# Mutating a nanobody against a RelE/ParE family toxin

The target is a type II toxin-antitoxin system RelE/ParE family toxin from Bacteroidota, possibly a single domain: MEVRFRNIYLEKLFQGIEIKKKPLYSEETVIGFKKAIIKIAMADNSVQLRKLKSLHFEALKGNRQGQYSIRVNKKYRLIFTFEQTQIVISEVVMIEELSNHYK

The starting nanobody is: QVQLQESGGGLVQAGGSLRLSCAASGNISNIIAMGWYRQAPGKEREFVASIWSFGSTYYADSVKGRFTISRDNAKNTVYLQMNSLKPEDTAVYYCAVIRLSGGRSFNIRRYWGQGTQVTVSS

This is the structural model for those sequences.
């Protein structure tokens, strides 16, 4: 699937472009973030993405209804939406920040 | 425009081996991953294996231990060594690359080869 970014910080982070502010994520989290993006890009559709059990693909609920997440690592999830034929990356958030949205 | 040319397909007996090659040419800048997919008649295309610019490899469970993906960066070529072939491996095998495309907006896109037939007889 084609991937683009709504979040300019994450777009720069993926490309390895210098960011003026303090890093928000550890090197390990950045590696996991890049890996998650490549796995999305290699999937044909959401059905194939769901078959990748290690990604823990989830549709979000409540205030995040219409958003989706996959695992980056033990602490973080990648948040995205489907827009026409594209995956649009919006956030990388801690799992604790998402606990109320699963219900 | 990136162009992908697969080769090495053919007819082989069960238990045999084949090596697929895929050469990338044209606009080969910003390739971050290369891989193989396959499609059997009447089935959906499925992932087989990938190799990423950082050297990481990934395999579908159905081919782990039998197939090996490798890359020659100097030739912009990816290989799939297929050992212990089974009739259920019969498919058209497609090469794919993941490229960063710039310009007006940054996108991550997948590009396809034309495919090569692999037939495994029992």
């Amino acid at each position: 699937m084609e991937v683009r970014f709504r979040n300019i910080y994450l777009e720069k982070l993926f490309q390895g472009i210098e960011i003026k502010k303090k890093p928000l994520y550890s090197e390990e989290t950045v590696i996991g973030f890049k890996k998650a993006i490549i796995k999305i890009a290699m999937a044909d559709n959401s059905v194939q993405l769901r078959k990748l059990k290690s990604l823990h693909f989830e549709a979000l609920k409540g205030n995040r209804q219409g958003q989706y997440s996959i695992r980056v690592n033990k602490k973080y999830r990648l948040i995205f939406t489907f827009e026409q034929t594209q995956i649009v990356i919006s956030e990388v958030v801690m799992i604790e920040e998402l606990s109320n949205h699963y219900k | 425009q990136v162009q992908l040319q697969e080769s090495g397909g053919g007819l082989v007996q069960a238990g045999g081996s084949l090596r697929l090659s895929c050469a990338a040419s044209g606009n080969i800048s910003n390739i971050i991953a290369m891989g193989w997919y396959r499609q059997a008649p009447g089935k959906e295309r499925e992932f087989v294996a990938s190799i990423w610019s950082f050297g990481s490899t990934y395999y579908a469970d159905s081919v782990k231990g039998r197939f090996t993906i490798s890359r020659d960066n100097a030739k912009n070529t990816v290989y799939l060594q297929m050992n212990s072939l089974k009739p259920e491996d019969t498919a058209v095998y497609y090469c794919a690359v993941i490229r960063l495309s710039g310009g007006r907006s940054f996108n991550i896109r997948r590009y396809w080869g034309q495919g090569t037939q692999v037939t495994v007889s029992s």

The site includes the target's N-terminal stretch (Glu2 to Phe5), helical residues Glu11, Phe14 and Gln15, and a helical face from Lys34 to Met42, followed by Asp44 in a loop. Numbering is sequential along each chain, not by an antibody scheme. Mutations are always in the binder, and each mutant is built on and compared with the current lead, initially the starting nanobody. All structures and outcomes here are computed, not measured.

## S56K, I98L, R110W

Q: How do S56K in CDR2 and I98L and R110W in CDR3 fare?

A: The mutant is predicted to bind much more weakly. Binder Ile98 lay against target Ala41 and Met42, while Arg110 hydrogen-bonded to the Met42 backbone and paired with target Asp44. Tryptophan cannot form that salt bridge, a possible cause, but no reliable pose emerges.

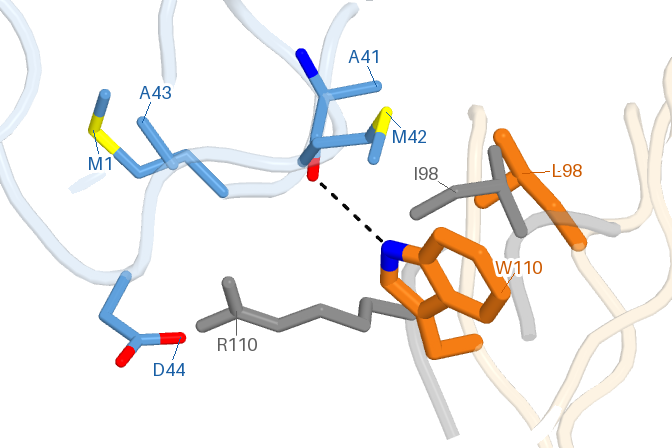
R110W and I98L near target Ala41, Met42 and Asp44, with old side chains gray, new ones orange and target residues blue. The close-ups each come from a single predicted structure, whose polar contacts are dashed; the discussion ignores those that don't recur across predictions.

## G102R, S105R, N107S

Q: What do G102R, S105R and N107S do in CDR3?

A: Predicted binding is tighter, making this the current lead. Binder positions 102 and 105 had no lasting contacts. Now Arg102 hydrogen-bonds to target Gln15, and Arg105 rests against target Arg4 despite their like charges. Ser107 keeps asparagine's hydrogen bond to target Glu2. The added contacts may explain the gain.

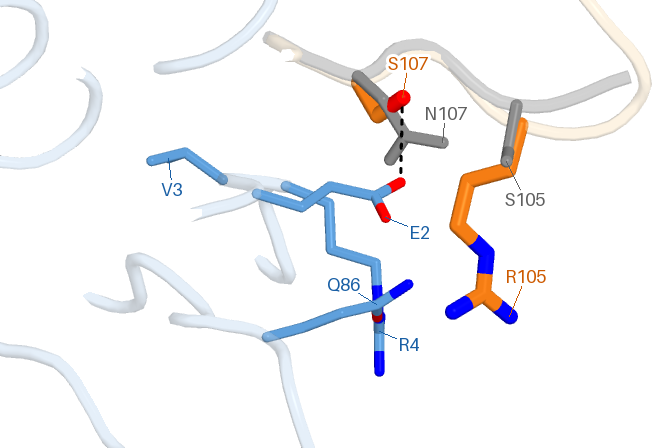
N107S and S105R beside target Glu2, Val3 and Arg4.

## R105S, S107N, R110Q

Q: What if the reversions R105S and S107N accompany R110Q?

A: Much weaker binding is predicted, with no dependable pose. The reversions restore residues the starting binder tolerated, so suspicion falls on Gln110, which lacks the charge to pair with target Asp44.

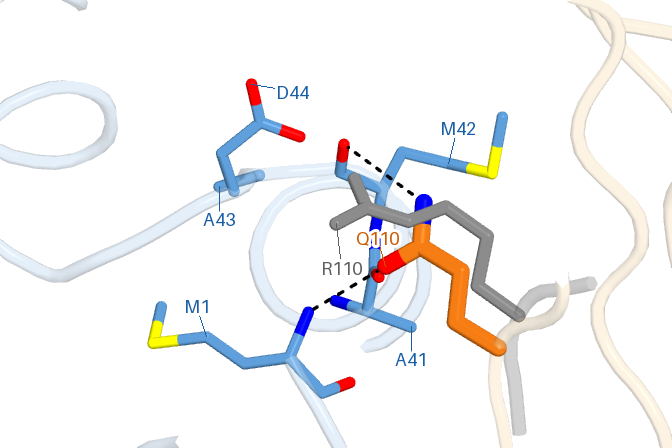
R110Q near target Met42 and Asp44.

## A33E, W52Y, R105Q

Q: How does combining A33E, W52Y and R105Q across the CDRs turn out?

A: It is predicted to bind far more weakly and cannot be placed reliably. Binder Ala33 grazed target Ile38 and Met42, which Trp52 also covered. Glutamate may suit this nonpolar patch poorly.

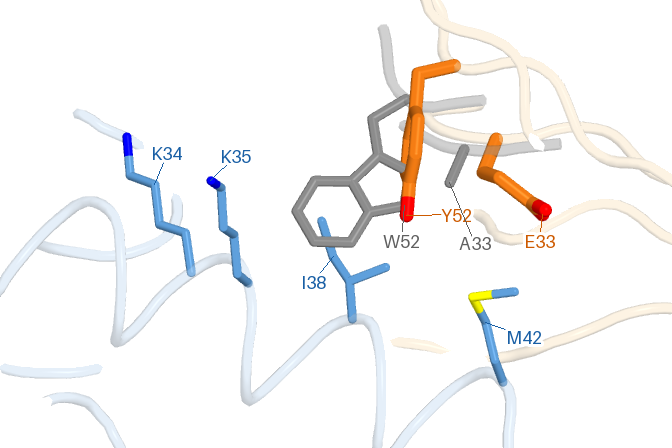
W52Y and A33E near target Lys35, Ile38 and Met42.

## L100I, R102G, I108V

Q: What follows from L100I, R102G and I108V in CDR3?

A: Modelled binding is weaker. Binder Ile100 still meets target Phe14, but Gly102 loses the bond to target Gln15. The shorter Val108 keeps its backbone hydrogen bond with target Val3 while losing packing against Val3 and Phe5. Binder Arg109 also loses its salt bridge to target Glu2.

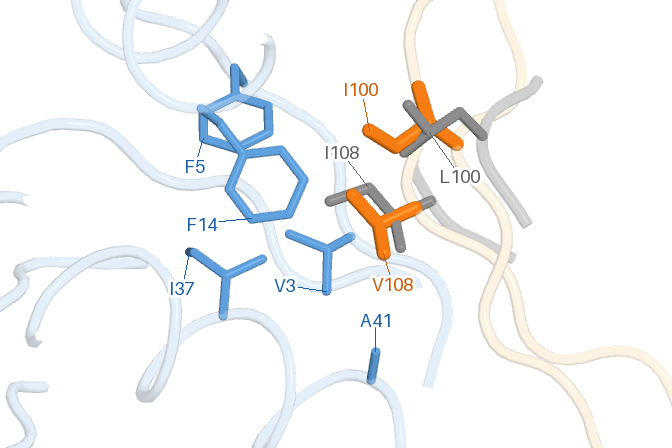
I108V and L100I near target Val3, Phe5 and Phe14.

## I32L, L100F, R110Y

Q: How do I32L in CDR1 and L100F and R110Y in CDR3 compare?

A: They are predicted to bind much more weakly, without a trustworthy pose. Binder Ile32 and Leu100 both touched target Phe14. Phenylalanine might crowd that spot, and Tyr110 cannot replace the salt bridge to target Asp44.

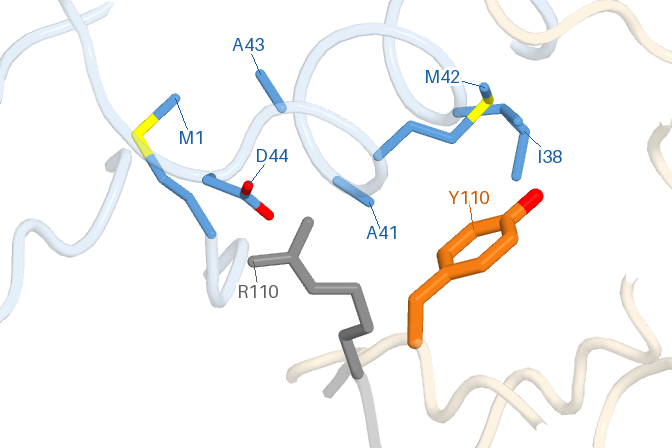
R110Y near target Met42 and Asp44.

## S50T, F106Y, I108R

Q: What happens with S50T in CDR2 plus F106Y and I108R?

A: Predicted binding weakens, and the pose shifts. Binder Tyr106 adds hydrogen bonds to target Glu11 and Gln15 and takes over backbone pairing with target Val3. Arg108 leaves the target's Val3, Phe5 and Phe14 for Met42 and Asp44, while Thr50 loses Met42. The new polar bonds apparently do not repay the displaced packing.

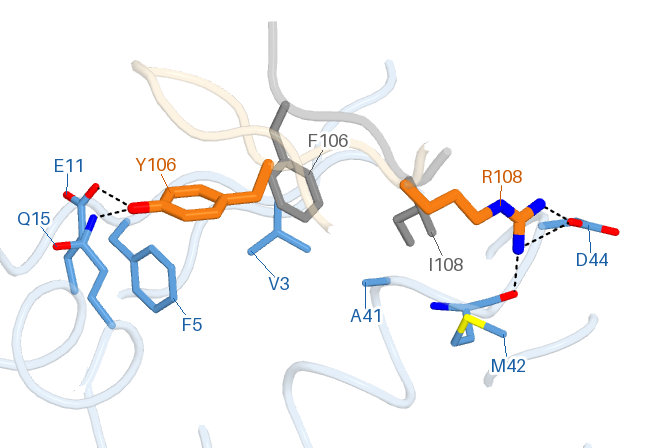
F106Y and I108R near target Val3, Glu11, Gln15 and Asp44, with the old binder overlaid on the new pose.

## I98L, I108V, R110L

Q: What comes of the aliphatic CDR3 substitutions I98L, I108V and R110L?

A: The prediction is much weaker binding. Binder Leu110 touches target Met42 but cannot bond to its backbone or to Asp44. In a shifted pose, Leu98 moves from target Ala41 and Met42 to Phe14, and Val108 loses target Phe5. Framework Tyr37 also loses its hydrogen bond to the Met42 backbone.

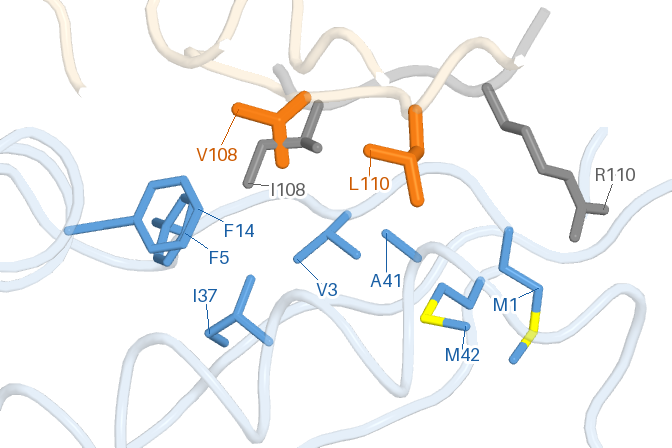
I108V and R110L near target Val3, Phe5, Phe14 and Met42.

## S50A, R102G, R105Q

Q: Where do S50A, R102G and R105Q leave the binder?

A: It is expected to bind more weakly. Binder Ala50 still touches target Met42, and Gln105 meets target Arg4 without charge repulsion, but Gly102 gives up target Gln15. Relieving the repulsion is not enough in this combination.

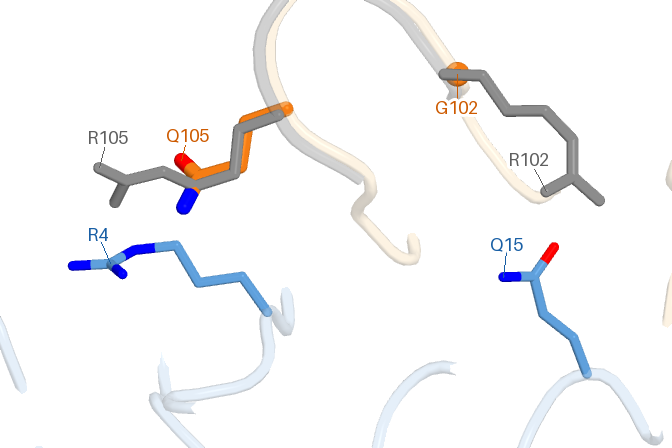
R105Q and R102G beside target Arg4 and Gln15.

## R105E, R109T, R110L

Q: What is the effect of replacing CDR3 arginines through R105E, R109T and R110L?

A: Computed binding is far weaker. Binder Glu105 gains a salt bridge to target Arg4, but Thr109 and Leu110 forfeit those to target Glu2 and Asp44, and the pose moves. The new pairing seems poor compensation.

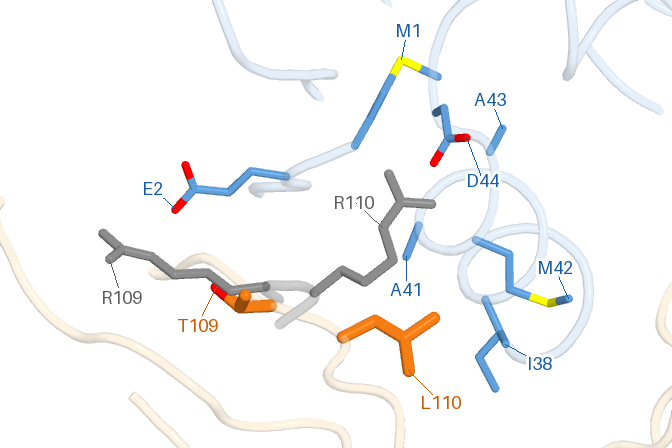
R110L and R109T near target Glu2, Met42 and Asp44.

## Y58I, I108L, R109L

Q: How does Y58I in CDR2 fare alongside I108L and R109L?

A: This mutant is predicted to bind much more weakly. Binder Ile58 makes fuller contact with target Lys35, but Leu108 loses target Phe5, and Leu109 touches target Glu2 without a salt bridge. Side-chain shape at 108 and charge at 109 may both matter.

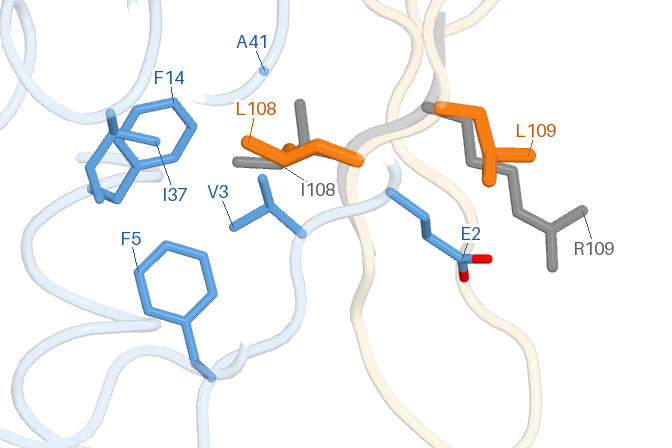
I108L and R109L near target Glu2, Val3, Phe5 and Phe14.

## S50I, R105Q, R110I

Q: What do S50I, R105Q and R110I do together?

A: They greatly weaken predicted binding. Binder Gln105 hydrogen-bonds to target Arg4, but the bulkier Ile50 leaves target Met42. Ile110 trades polar bonds to target Met42 and Asp44 for packing on Ile38 and Ala41. The pose shifts, suggesting that those bonds help position the binder.

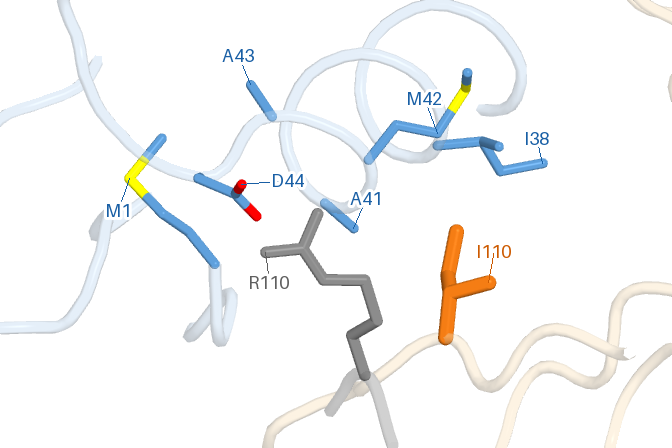
R110I near target Ile38, Ala41, Met42 and Asp44.

## A33G, Y58V, R109H

Q: What results from A33G, Y58V and R109H, one in each CDR?

A: Again, the model gives much weaker binding. Binder Gly33 loses light contact with target Ile38 and Met42, and Val58 grazes target Lys39 instead of Lys35. Histidine, mostly neutral, still touches target Glu2 but loses the salt bridge, a plausible contributor.

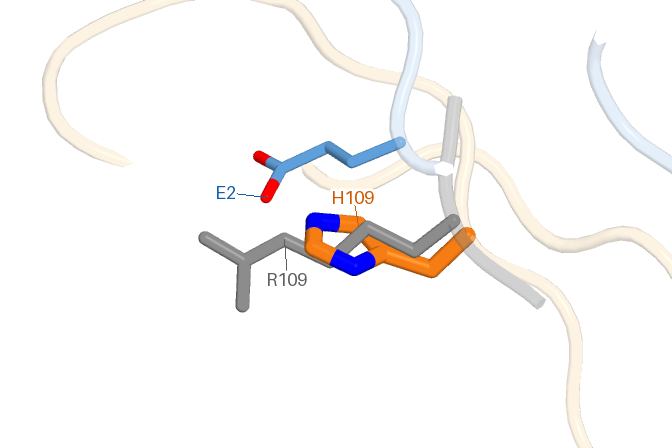
R109H beside target Glu2.

## I32L, W52F, S56P

Q: How does I32L in CDR1 fare with W52F and S56P in CDR2?

A: The mutant is predicted to bind more tightly and becomes the current lead. Binder Leu32 retains target Phe14 and Ile38, and Phe52 retains target Lys35, Ile38 and Met42. Pro56 reaches Lys35, which serine did not, while binder Phe54 and Tyr58 settle against target Lys35 and Lys39, respectively. Better coverage of the lysines' hydrocarbon stems may be responsible.

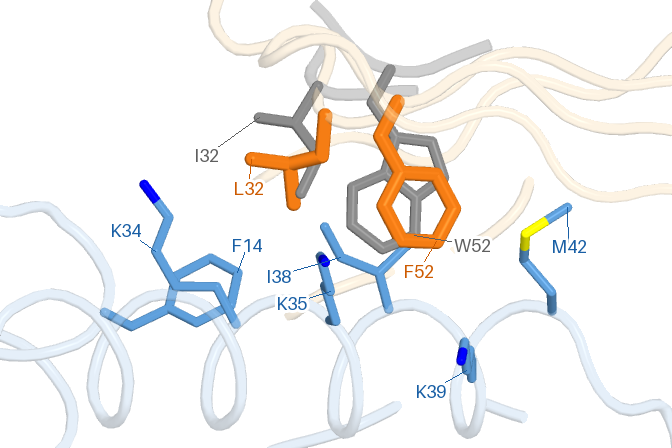
W52F and I32L near target Phe14, Lys35, Ile38 and Met42.

## S101D, R102L, F106T

Q: What do S101D, R102L and F106T bring to CDR3?

A: Tighter binding is predicted, so these mutations join the current lead. Binder Thr106 keeps phenylalanine's contacts with target Phe5 and Glu11 and adds a hydrogen bond to Glu11, a possible source of the gain. Asp101 makes no lasting contact. Leu102 only brushes target Gln15, and Ser107 loses its bond to target Glu2, so neither earlier hydrogen bond appears essential.

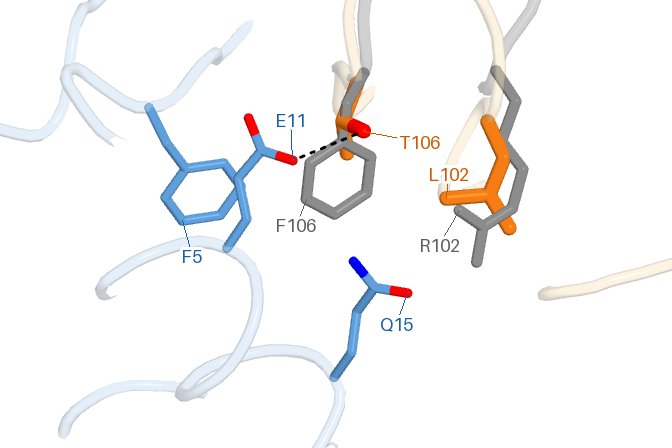
F106T and R102L near target Phe5, Glu11 and Gln15.

## L32P, F54M, R110K

Q: What happens with L32P, F54M and R110K across the CDRs?

A: Predicted binding becomes far weaker. Binder Lys110 preserves the bonds to target Met42 and Asp44. However, Pro32 loses target Phe14, and Met54 abandons phenylalanine's contacts with target Lys34, Lys35 and Ile38. Lost packing may matter more here than the lysine.

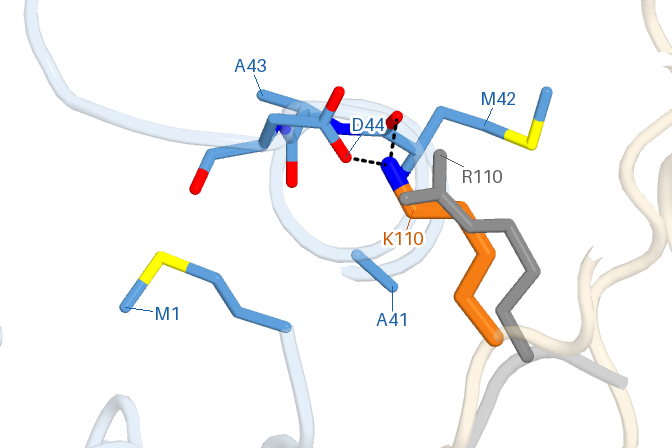
R110K near target Met42, Ala43 and Asp44.

## A33Y, R105G, R109K

Q: How does A33Y in CDR1 combine with R105G and R109K?

A: It is expected to bind much more weakly. Binder Lys109 still touches target Glu2, but Gly105 loses target Arg4. Tyr33 presses against target Ile38 while binder Leu32 loses it, and framework bonds to target Met42 and Asp44 disappear. The large ring may disturb its neighbors.

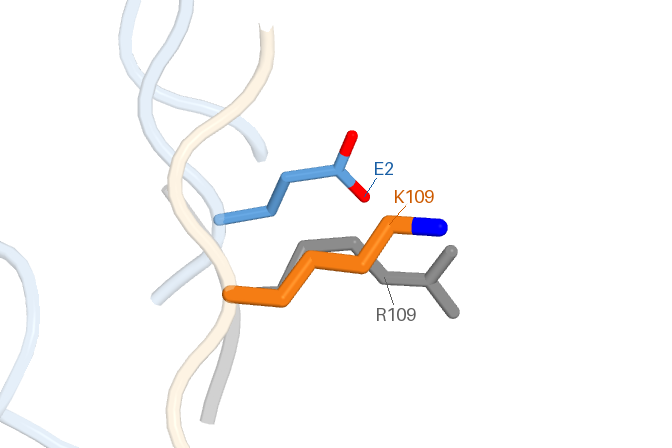
R109K beside target Glu2.

## R105L, S107V, I108R

Q: What do R105L, S107V and I108R do within CDR3?

A: Much weaker binding is computed, with no credible pose to inspect. Binder Arg105 touched target Arg4, and Ile108 lay against target Phe5 and Phe14, an aromatic patch where a charged residue probably fits poorly.

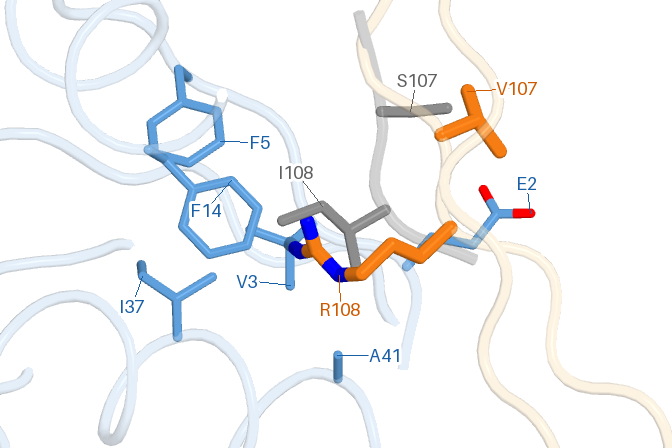
I108R and S107V near target Glu2, Val3, Phe5 and Phe14.

## L32P, R105S, R109M

Q: What is the outcome of L32P, R105S and R109M?

A: The mutant is predicted to bind far more weakly. Binder Met109 keeps contact with target Glu2, but Pro32 loses target Ile38 and Ser105 leaves target Arg4. Framework Arg45 also loses its salt bridge to target Asp44. New hydrogen bonds from binder Thr106 apparently cannot offset these losses.

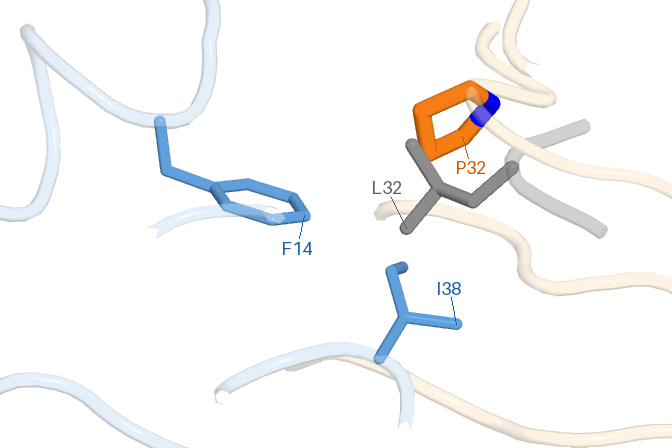
L32P beside target Phe14 and Ile38.

## The final design

The best design carries I32L, W52F, S56P, S101D, R102L, S105R, F106T and N107S. It has a confidently modelled interface and is predicted to bind much more tightly than the start.

Its sequence is: QVQLQESGGGLVQAGGSLRLSCAASGNISNILAMGWYRQAPGKEREFVASIFSFGPTYYADSVKGRFTISRDNAKNTVYLQMNSLKPEDTAVYYCAVIRLDLGRRTSIRRYWGQGTQVTVSS

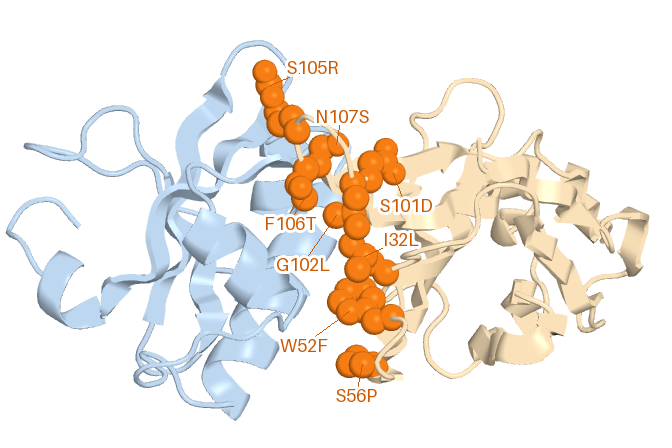
The final complex, with the target pale blue, the binder pale orange and side chains that differ from the start as orange spheres.

## What this target wants

Mutations always came in groups, so individual preferences are inferences.

The predictions favor hydrophobic coverage of target Phe14, Ile38, Ala41 and Met42 by binder Leu32, Phe47, Phe52, Ile98 and Leu100, with Phe54, Pro56 and Tyr58 against the neighboring lysines. Small Ala33 and Ser50 are favored beside this patch.

Along the target's N-terminal region, they favor binder Ile108, which pairs with the Val3 backbone and fits against Phe5 and Phe14, and Thr106, whose hydroxyl can bond to Glu11. Binder Arg109 is favored beside target Glu2, although the final model shows no salt bridge there. So is Arg105 beside target Arg4, a preference that charge does not explain.

At the helix end, the predictions favor binder Arg110 and Tyr37 bonding to the target's Met42 backbone, and Arg110 and Arg45 pairing with target Asp44.

They argue against neutral residues at binder position 110, replacing Arg105, Ile108 or Arg109, proline at 32, and bulk or charge at 33.